# A nanobody against a DUF5133 domain-containing protein

The target is a DUF5133 domain-containing protein from Actinomycetes.

Target sequence: MLVPDPKVVRTLLTRYASLRIAQAEREKPQTAGELADVSRALCATMGASSVEEAIVKADALLTASRRAAGGDGDLSLAV

Starting nanobody, numbered sequentially along the chain: EVQLVESGGRLVRTGGSLRLSCAASGRTSNIVAVGWFRQAPGKEREVVAAILLADGSPWHADFVKGRFTISRDNAKNTVYLQMNSLKPEDTAVYYCAALGRYGGLPNKVYWGQGTQVTVSS

Co-folded model of the target and the binder:
Amino acid sequence: MLVPDPKVVRTLLTRYASLRIAQAEREKPQTAGELADVSRALCATMGASSVEEAIVKADALLTASRRAAGGDGDLSLAV
Amino acid sequence: EVQLVESGGRLVRTGGSLRLSCAASGRTSNIVAVGWFRQAPGKEREVVAAILLADGSPWHADFVKGRFTISRDNAKNTVYLQMNSLKPEDTAVYYCAALGRYGGLPNKVYWGQGTQVTVSS
């Protein structure tokens, strides 16, 4: 079973977030197409059937990757 | 649910520096990413930079690379945009926005009110 490359996951999640926020301000056909492409790639990369599921998996993977890389970054510490 | 408040916008001279802050409050634990956007007069809003909150990974648009830096302080629930080498073209209202996630629910987008940055010649 292949584990997704965190660098690829970061790139896709960042692009998804940027496009999703831009679309919420104003929908444009160009943005909708790009968002659909990135959503498919993110779902495929994370083995998810929906973008909502893909985002949860991607966030978890990056959290785990941060811990493996030295643990300097903070997750939410609101306990 | 989530409220975002930008601050730090003001008048600066060409070549100057400025740091913008985006303070998040409310249900902030589900925020996936925060981005800075700007809208100059007569132009569409455009993405400037974004940061992933899971690991703090930054992204910057090419037109600001080397001049602007996005960063965060999780202890303060605050995301920053450090703006150096400012040009008159950077004059705009700057907005922060957040993408929230919830297991099994659609993602939500939250916007701040904007802060005006004016760069004079």

All structures and binding outcomes here are computed predictions, and none has been measured.

## The CDR loops against the target's helices

If the starting binder undergoes N107D, its complex with the target is predicted to form less readily. In CDR3, Asn107 hydrogen-bonds to target Tyr16 and makes a backbone hydrogen bond with target Arg20. Aspartate keeps these and adds packing and a salt bridge with Arg20, but binder Arg101 leaves target Ile55. That loss, or the cost of stripping water from a carboxylate, may outweigh the gain. The starting design remains the template, the best design so far and the basis of the next mutant.

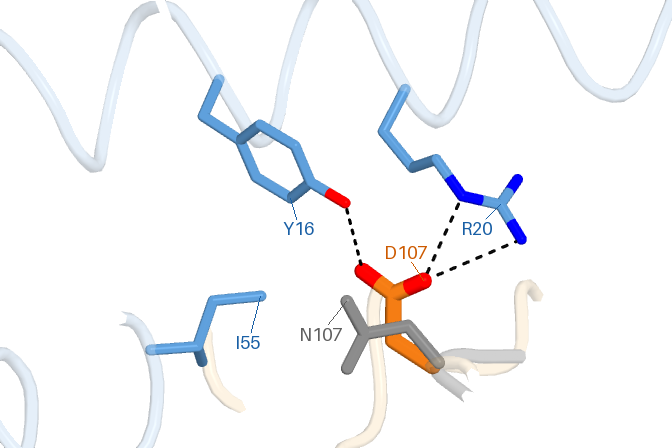
N107D is shown with target Tyr16, Arg20 and Ile55, with the old side chain gray, the new one orange and target residues blue. Throughout, dashed lines are the polar contacts of just the one model drawn; the text goes by what most predictions agree on, which may be fewer bonds.

The G56D mutant should bind the target far more avidly than the template. Gly56 in CDR2 has no lasting contact, whereas aspartate forms a salt bridge with target Arg66. Pairing opposite charges without giving up an existing contact plausibly explains the gain. G56D is carried forward.

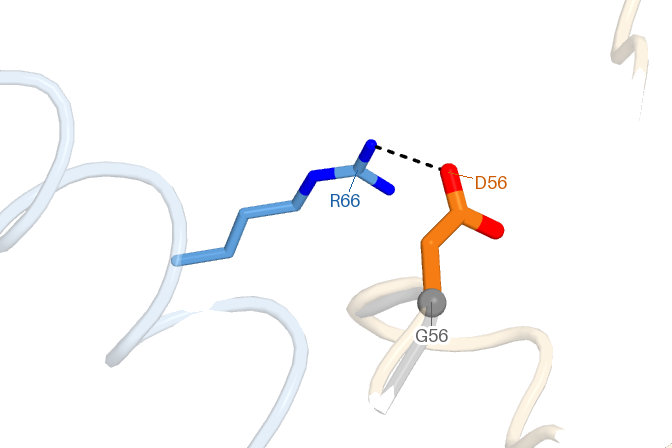
G56D is shown with target Arg66.

Together, V32T and L105N leave the binder's predicted hold about as it was. In CDR1, Val32 rests against target Leu13 and Ile55; the similarly sized threonine keeps Ile55 and trades Leu13 for a hydrogen bond to target Asp59. CDR3 position 105 loses a faint contact with target Glu52. Although packing also appears against target Leu62 and Arg20, the changes seem to cancel, and neither replacement is kept.

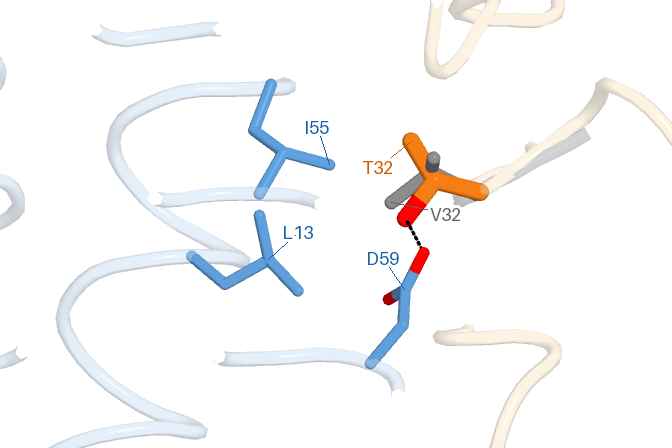
V32T is shown with target Leu13, Ile55 and Asp59.

If W59Y is engineered into the template, the target is expected to find it a looser partner. Both aromatic residues at this CDR2 position lie against target Thr14, so the contacts alone do not explain the drop. Tryptophan's larger ring system may cover that surface better, and it stays.

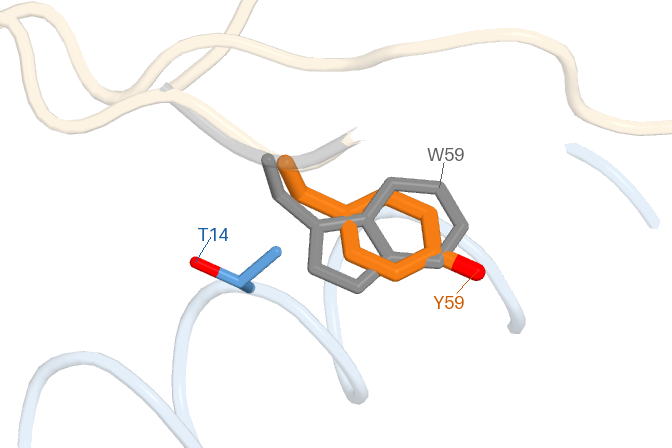
W59Y is shown with target Thr14.

Set against the template, the mutant with A33L and G104L is predicted to bind more tightly. In CDR1, Ala33 only grazes target Ala17, while leucine packs against both Ala17 and Thr14 of the target. In CDR3, Leu104 reaches target Glu53, where glycine has no stable contact. The larger side chains probably fill spare room, though this mutant cannot separate their contributions. Both join G56D in the template.

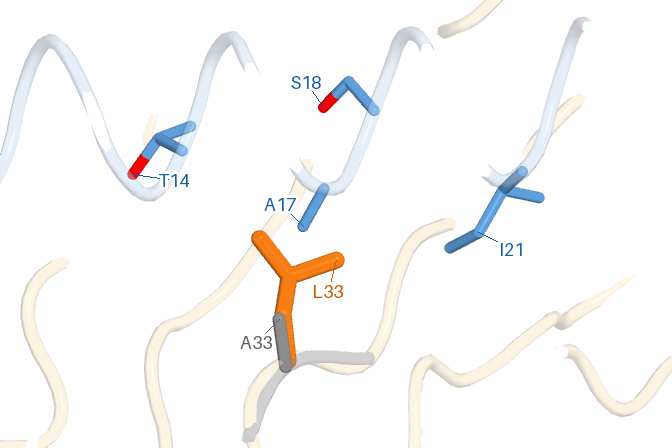
A33L is shown with target Thr14, Ala17, Ser18 and Ile21.

With V32Y, the modelled complex forms far less readily. Tyrosine still meets target Leu13 and Ile55, but binder Leu99, Leu104 and Val109 lose their respective contacts with target Tyr16, Glu53 and Arg20. Since threonine is tolerated here, bulk is the likely problem: a large ring in CDR1 may prop CDR3 away from the target. The template keeps Val32.

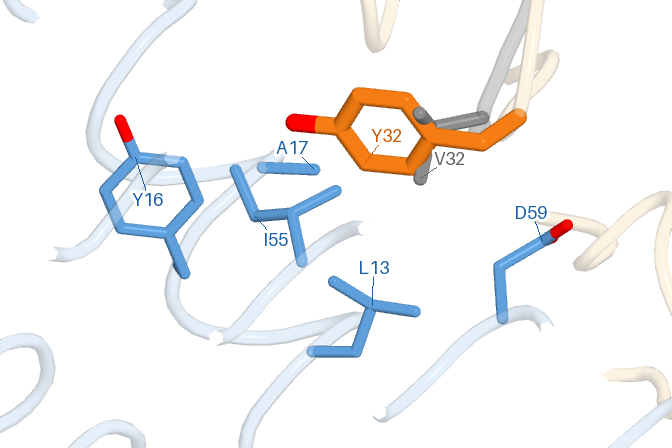
V32Y is shown with target Leu13, Tyr16, Ala17, Ile55 and Asp59.

## CDR2 and CDR3 among charged target residues

The mutant combining L52E and N107H should bind far less avidly than the template. Ordinarily, Leu52 in CDR2 sits against target Arg10 and Leu13, and binder Asn107 makes its backbone hydrogen bond with target Arg20. The mutant cannot be placed reliably, so its contacts are unknown. Putting a charge against nonpolar Leu13 could be costly, but histidine may also contribute. Neither is kept.

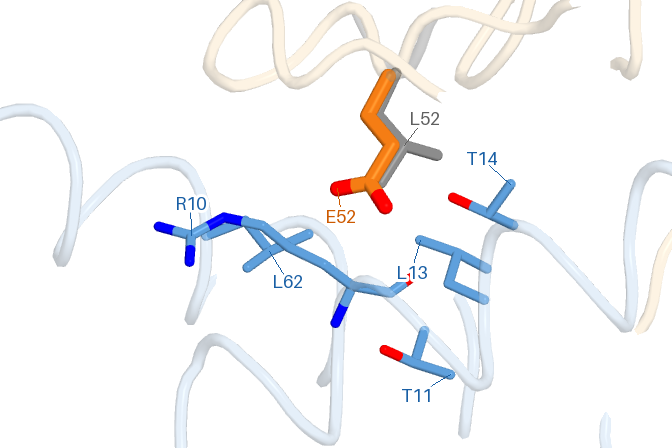
L52E is shown with the mutant laid onto the template's pose, near target Arg10, Leu13, Thr14 and Leu62.

L104N leaves the computed grip on the target essentially unchanged. Binder Leu104 packs against target Glu53, whereas asparagine merely brushes target Glu52. That packing therefore seems dispensable, which points toward binder Leu33 as the source of the earlier joint gain. Leu104 stays in the template.

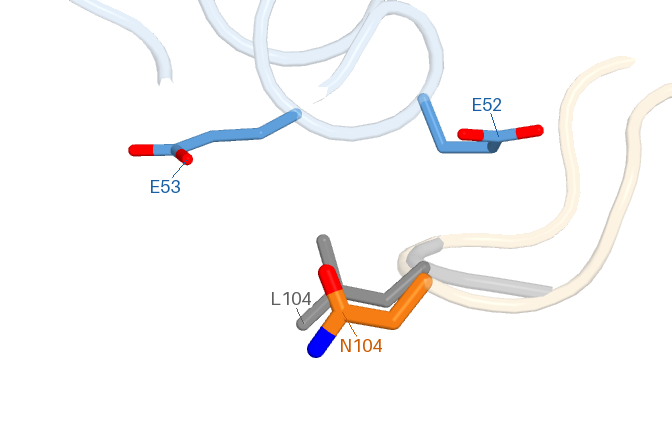
L104N is shown with target Glu52 and Glu53.

With S57E and P106Y built in, the binder is predicted to be a much looser partner. CDR2 position 57 still lies against target Arg10, without forming a salt bridge. In CDR3, tyrosine turns proline's glancing contact with target Glu52 into packing against target Val51 and Glu52, and binder Gly103 gains a backbone hydrogen bond to Glu52. However, binder Ala54 loses target Leu62 and Arg66, and binder Leu104 loses target Glu53. The new contacts may come at the price of a poorer overall fit, and the pair is dropped.

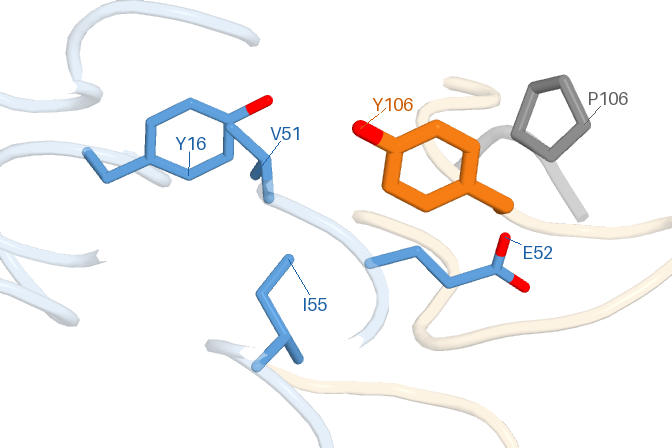
P106Y is shown with target Tyr16, Val51, Glu52 and Ile55.

Compared with the template, the mutant carrying N107Y and V109Q is expected to bind far more weakly. In CDR3, Tyr107 keeps the backbone bond to target Arg20 and adds packing against target Glu52 and Ile55. Binder Gln109 retains target Ile21 and Ala24 but exchanges valine's packing against Arg20 for a hydrogen bond to its backbone.

Elsewhere, binder Arg45 gains a salt bridge to target Glu25, while binder Arg101 loses target Ile55 and Asp59, and binder Leu104 loses target Glu53. Tyrosine may crowd out Arg101, though the replacements cannot be judged separately. The template stands.

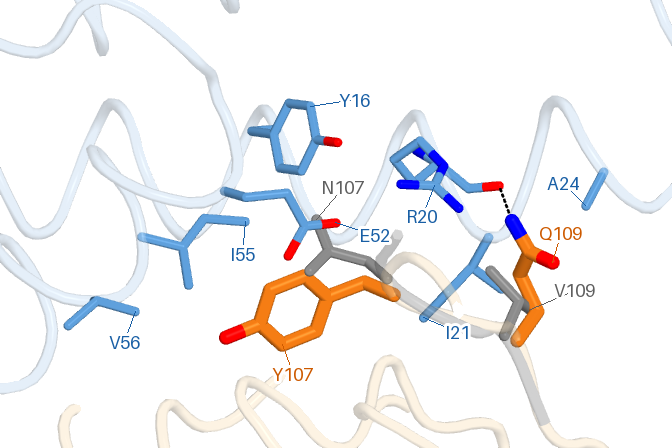
N107Y and V109Q are shown with target Arg20, Ile21, Ala24, Glu52 and Ile55.

If the binder undergoes W59L and L105Y, the complex should form far less readily. Binder Leu59 still touches target Thr14, and binder Tyr105 gives up leucine's marginal contact with target Glu52. These small differences do not explain so large a drop, although the W59Y result suggests that tryptophan's broad surface is missed. Neither replacement is retained.

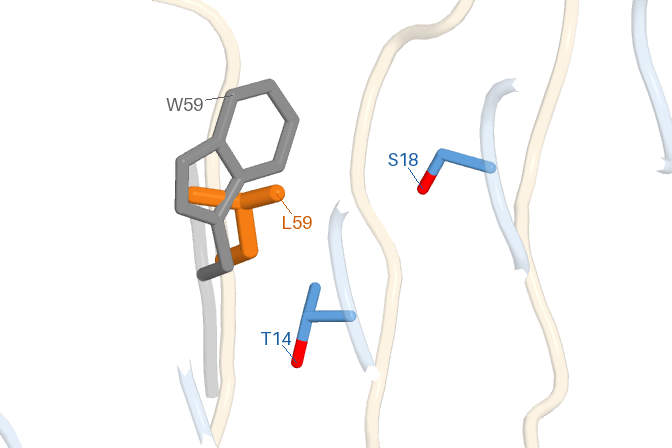
W59L is shown with target Thr14 and Ser18.

The CDR2 mutant with L52N and A54R is predicted to bind much less avidly. In the template, Leu52 covers target Arg10 and Leu13, while binder Ala54 sits against target Leu62 and makes a backbone hydrogen bond with target Arg66. No dependable arrangement emerges for the mutant. Lost nonpolar packing and crowding by arginine are both possible causes, and the pair is discarded.

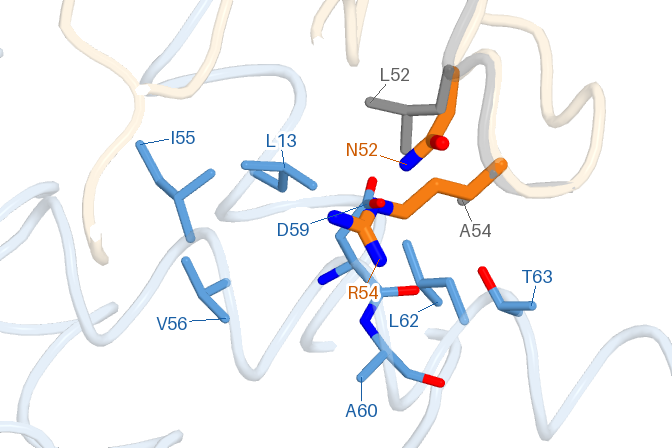
A54R and L52N are shown with the mutant laid onto the template's pose, near target Leu13, Asp59, Leu62 and Thr63.

## The rim near target Arg66 and Glu52

D56G with G100S leaves the modelled hold about where it was. Binder position 56 loses its salt bridge to target Arg66, and CDR3 position 100 has no persistent contact as either glycine or serine. This is surprising after the large gain from G56D: either serine compensates or the bridge now matters little. The template is unchanged.

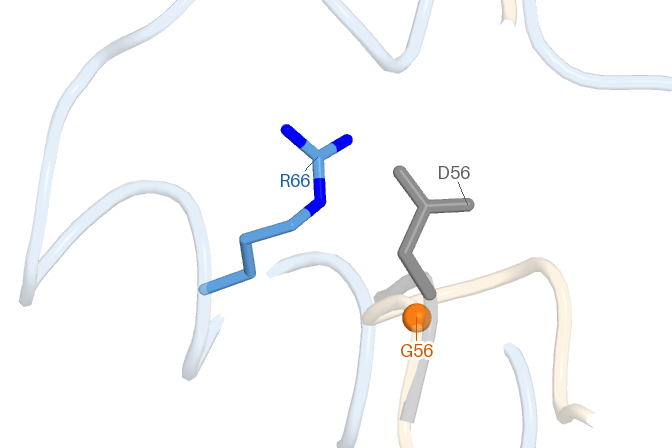
D56G is shown with target Arg66.

If L105Y alone is introduced, the target should find the binder much the same partner. Leucine and tyrosine at this CDR3 position both just skim target Glu52, and leucine is kept. This neutral result is a useful control, because it points to W59L as the main cause of the large loss when the two are combined.

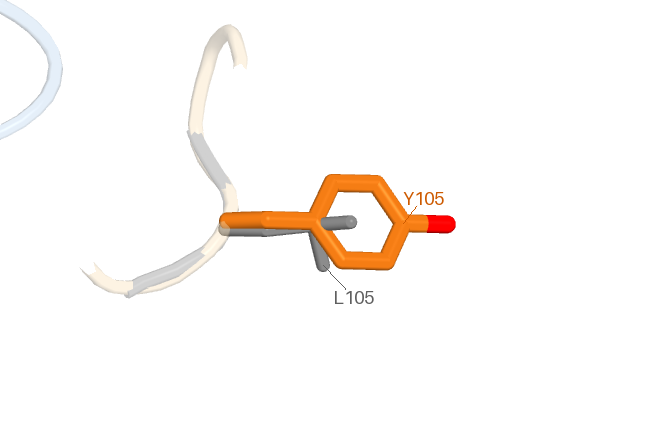
L105Y is shown with no target residue close enough to be drawn.

Side by side, the D56G single mutant and the template are predicted to bind about equally. The salt bridge to target Arg66 disappears again, so no help from binder Ser100 is needed. Binder Ala54 and Asp55 gain packing against target Asp59 and Leu62 respectively, which may compensate. A replacement's value appears to depend on its background, here the addition of A33L and G104L. The template retains Asp56.

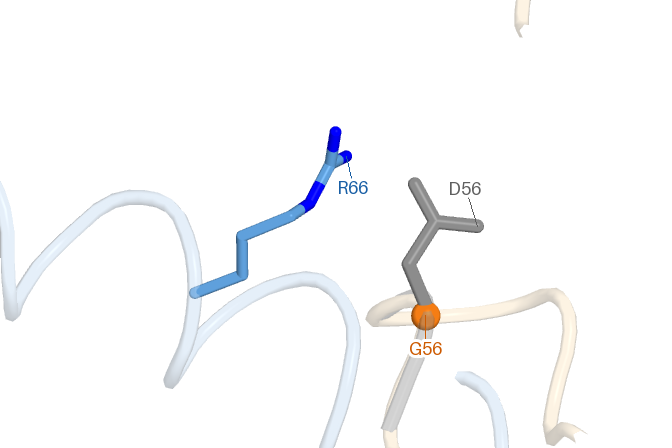
The single replacement D56G is shown beside target Arg66.

## Around the target helix from Thr14 to Ile21

When the binder takes on L33A and L105K, the complex is expected to form less readily. Shortening binder Leu33 removes its packing against target Thr14 and leaves only a light touch on target Ala17. Binder Lys105, like leucine, hardly reaches target Glu52. Lost CDR1 packing is the likelier cause, although lysine's charge is not tested alone. Both leucines stay.

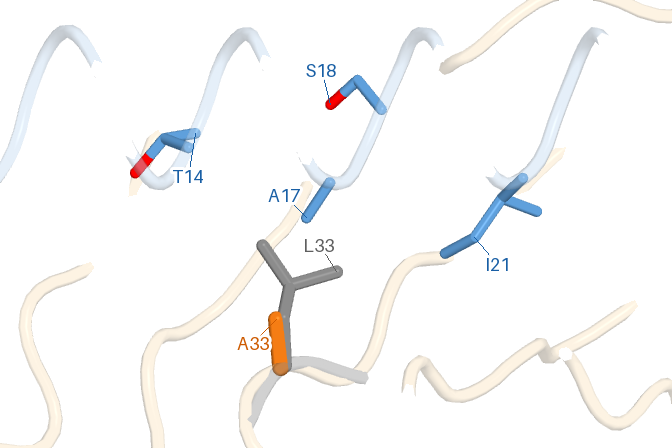
L33A is shown with target Thr14, Ala17, Ser18 and Ile21.

L53W and N107P together leave the predicted hold roughly as it was. CDR2 position 53 only grazes target Arg66 with either side chain. Binder Pro107 preserves the backbone hydrogen bond with target Arg20 and adds packing against target Glu52. The asparagine side chain thus seems replaceable, perhaps because proline is also compact and uncharged and leaves the contacts of binder Arg101 intact. Neither replacement is adopted.

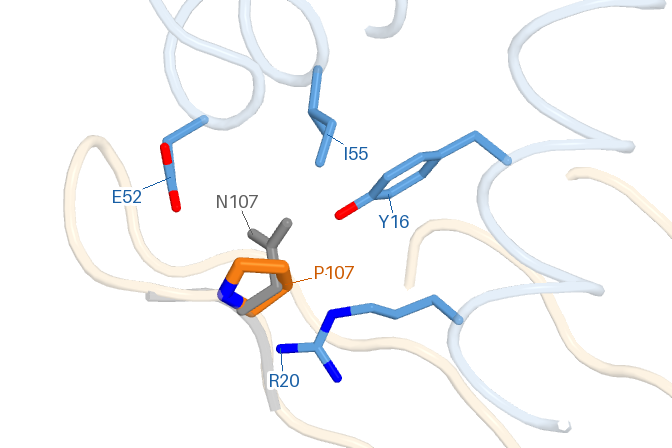
N107P is shown with target Tyr16, Arg20, Glu52 and Ile55.

With A97R engineered in, the target is expected to find the binder a far looser partner. At the base of CDR3, alanine and arginine both contact target Ile21. In the mutant, however, binder Leu99, Arg101 and Leu104 lose their packing against target Ile21, Ile55 and Glu53 respectively. A long, charged side chain probably wedges the surfaces apart, and a new salt bridge from binder Arg45 to target Glu25 does not make up for it. The template keeps Ala97.

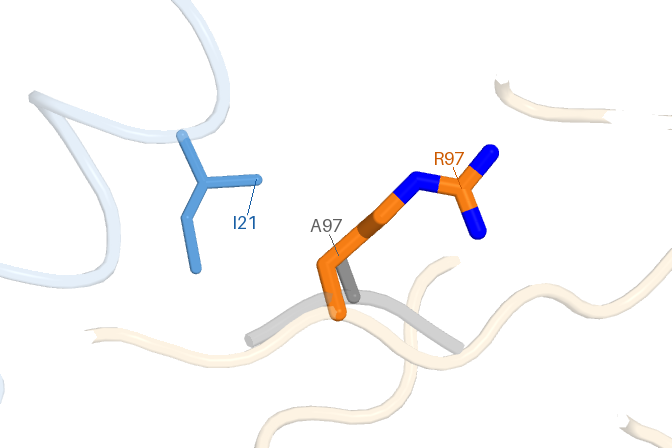
A97R is shown with target Ile21.

## The interface as a whole

The best design carries A33L, G56D and G104L. It is predicted to bind far better than the starting nanobody, and its interface is modelled with confidence.

Final sequence: EVQLVESGGRLVRTGGSLRLSCAASGRTSNIVLVGWFRQAPGKEREVVAAILLADDSPWHADFVKGRFTISRDNAKNTVYLQMNSLKPEDTAVYYCAALGRYGLLPNKVYWGQGTQVTVSS

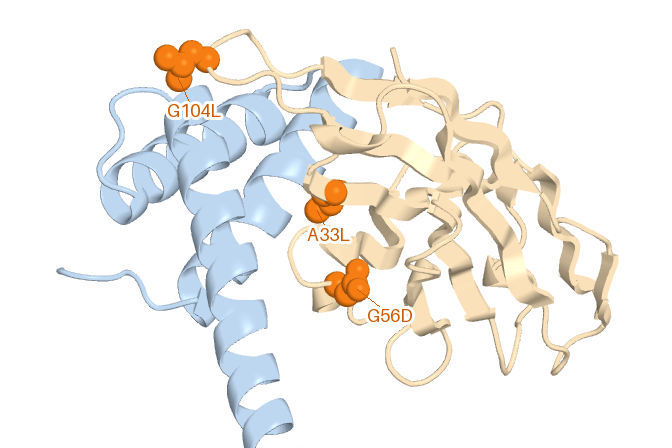
The whole final complex is shown with the target pale blue, the binder pale orange and the side chains that differ from the start as orange spheres.

The predictions favor close nonpolar packing along the target's helices, with side chains sized to the available room. Target Thr14 and Ala17 appear to suit leucine at binder position 33, and Thr14 is better served by binder Trp59 than by tyrosine or leucine. Small residues are favored at binder position 32, facing target Leu13 and Ile55, and at 97, facing target Ile21. Binder Phe37, Leu99, Val109 and Trp111 also surround Ile21, though none is tested alone. Binder Leu52 and Ala54 seem worth preserving, on the evidence of paired replacements only.

Around this packing, the favored design matches charges: binder Arg101 with target Asp59, binder Asp55 with target Arg10, and binder Glu44 with target Lys28. Binder Asp56, opposite target Arg66, helps greatly in the starting background but is dispensable in the final one. Binder position 107 appears to suit a compact, neutral residue, while 104 and 105 tolerate some variety.

The predictions argue against bulk at binder positions 32 and 97, a smaller side chain at 59 and, less certainly, a polar one at 52. They also warn against gaining a local contact while losing established ones elsewhere, particularly those of binder Leu99 and Arg101.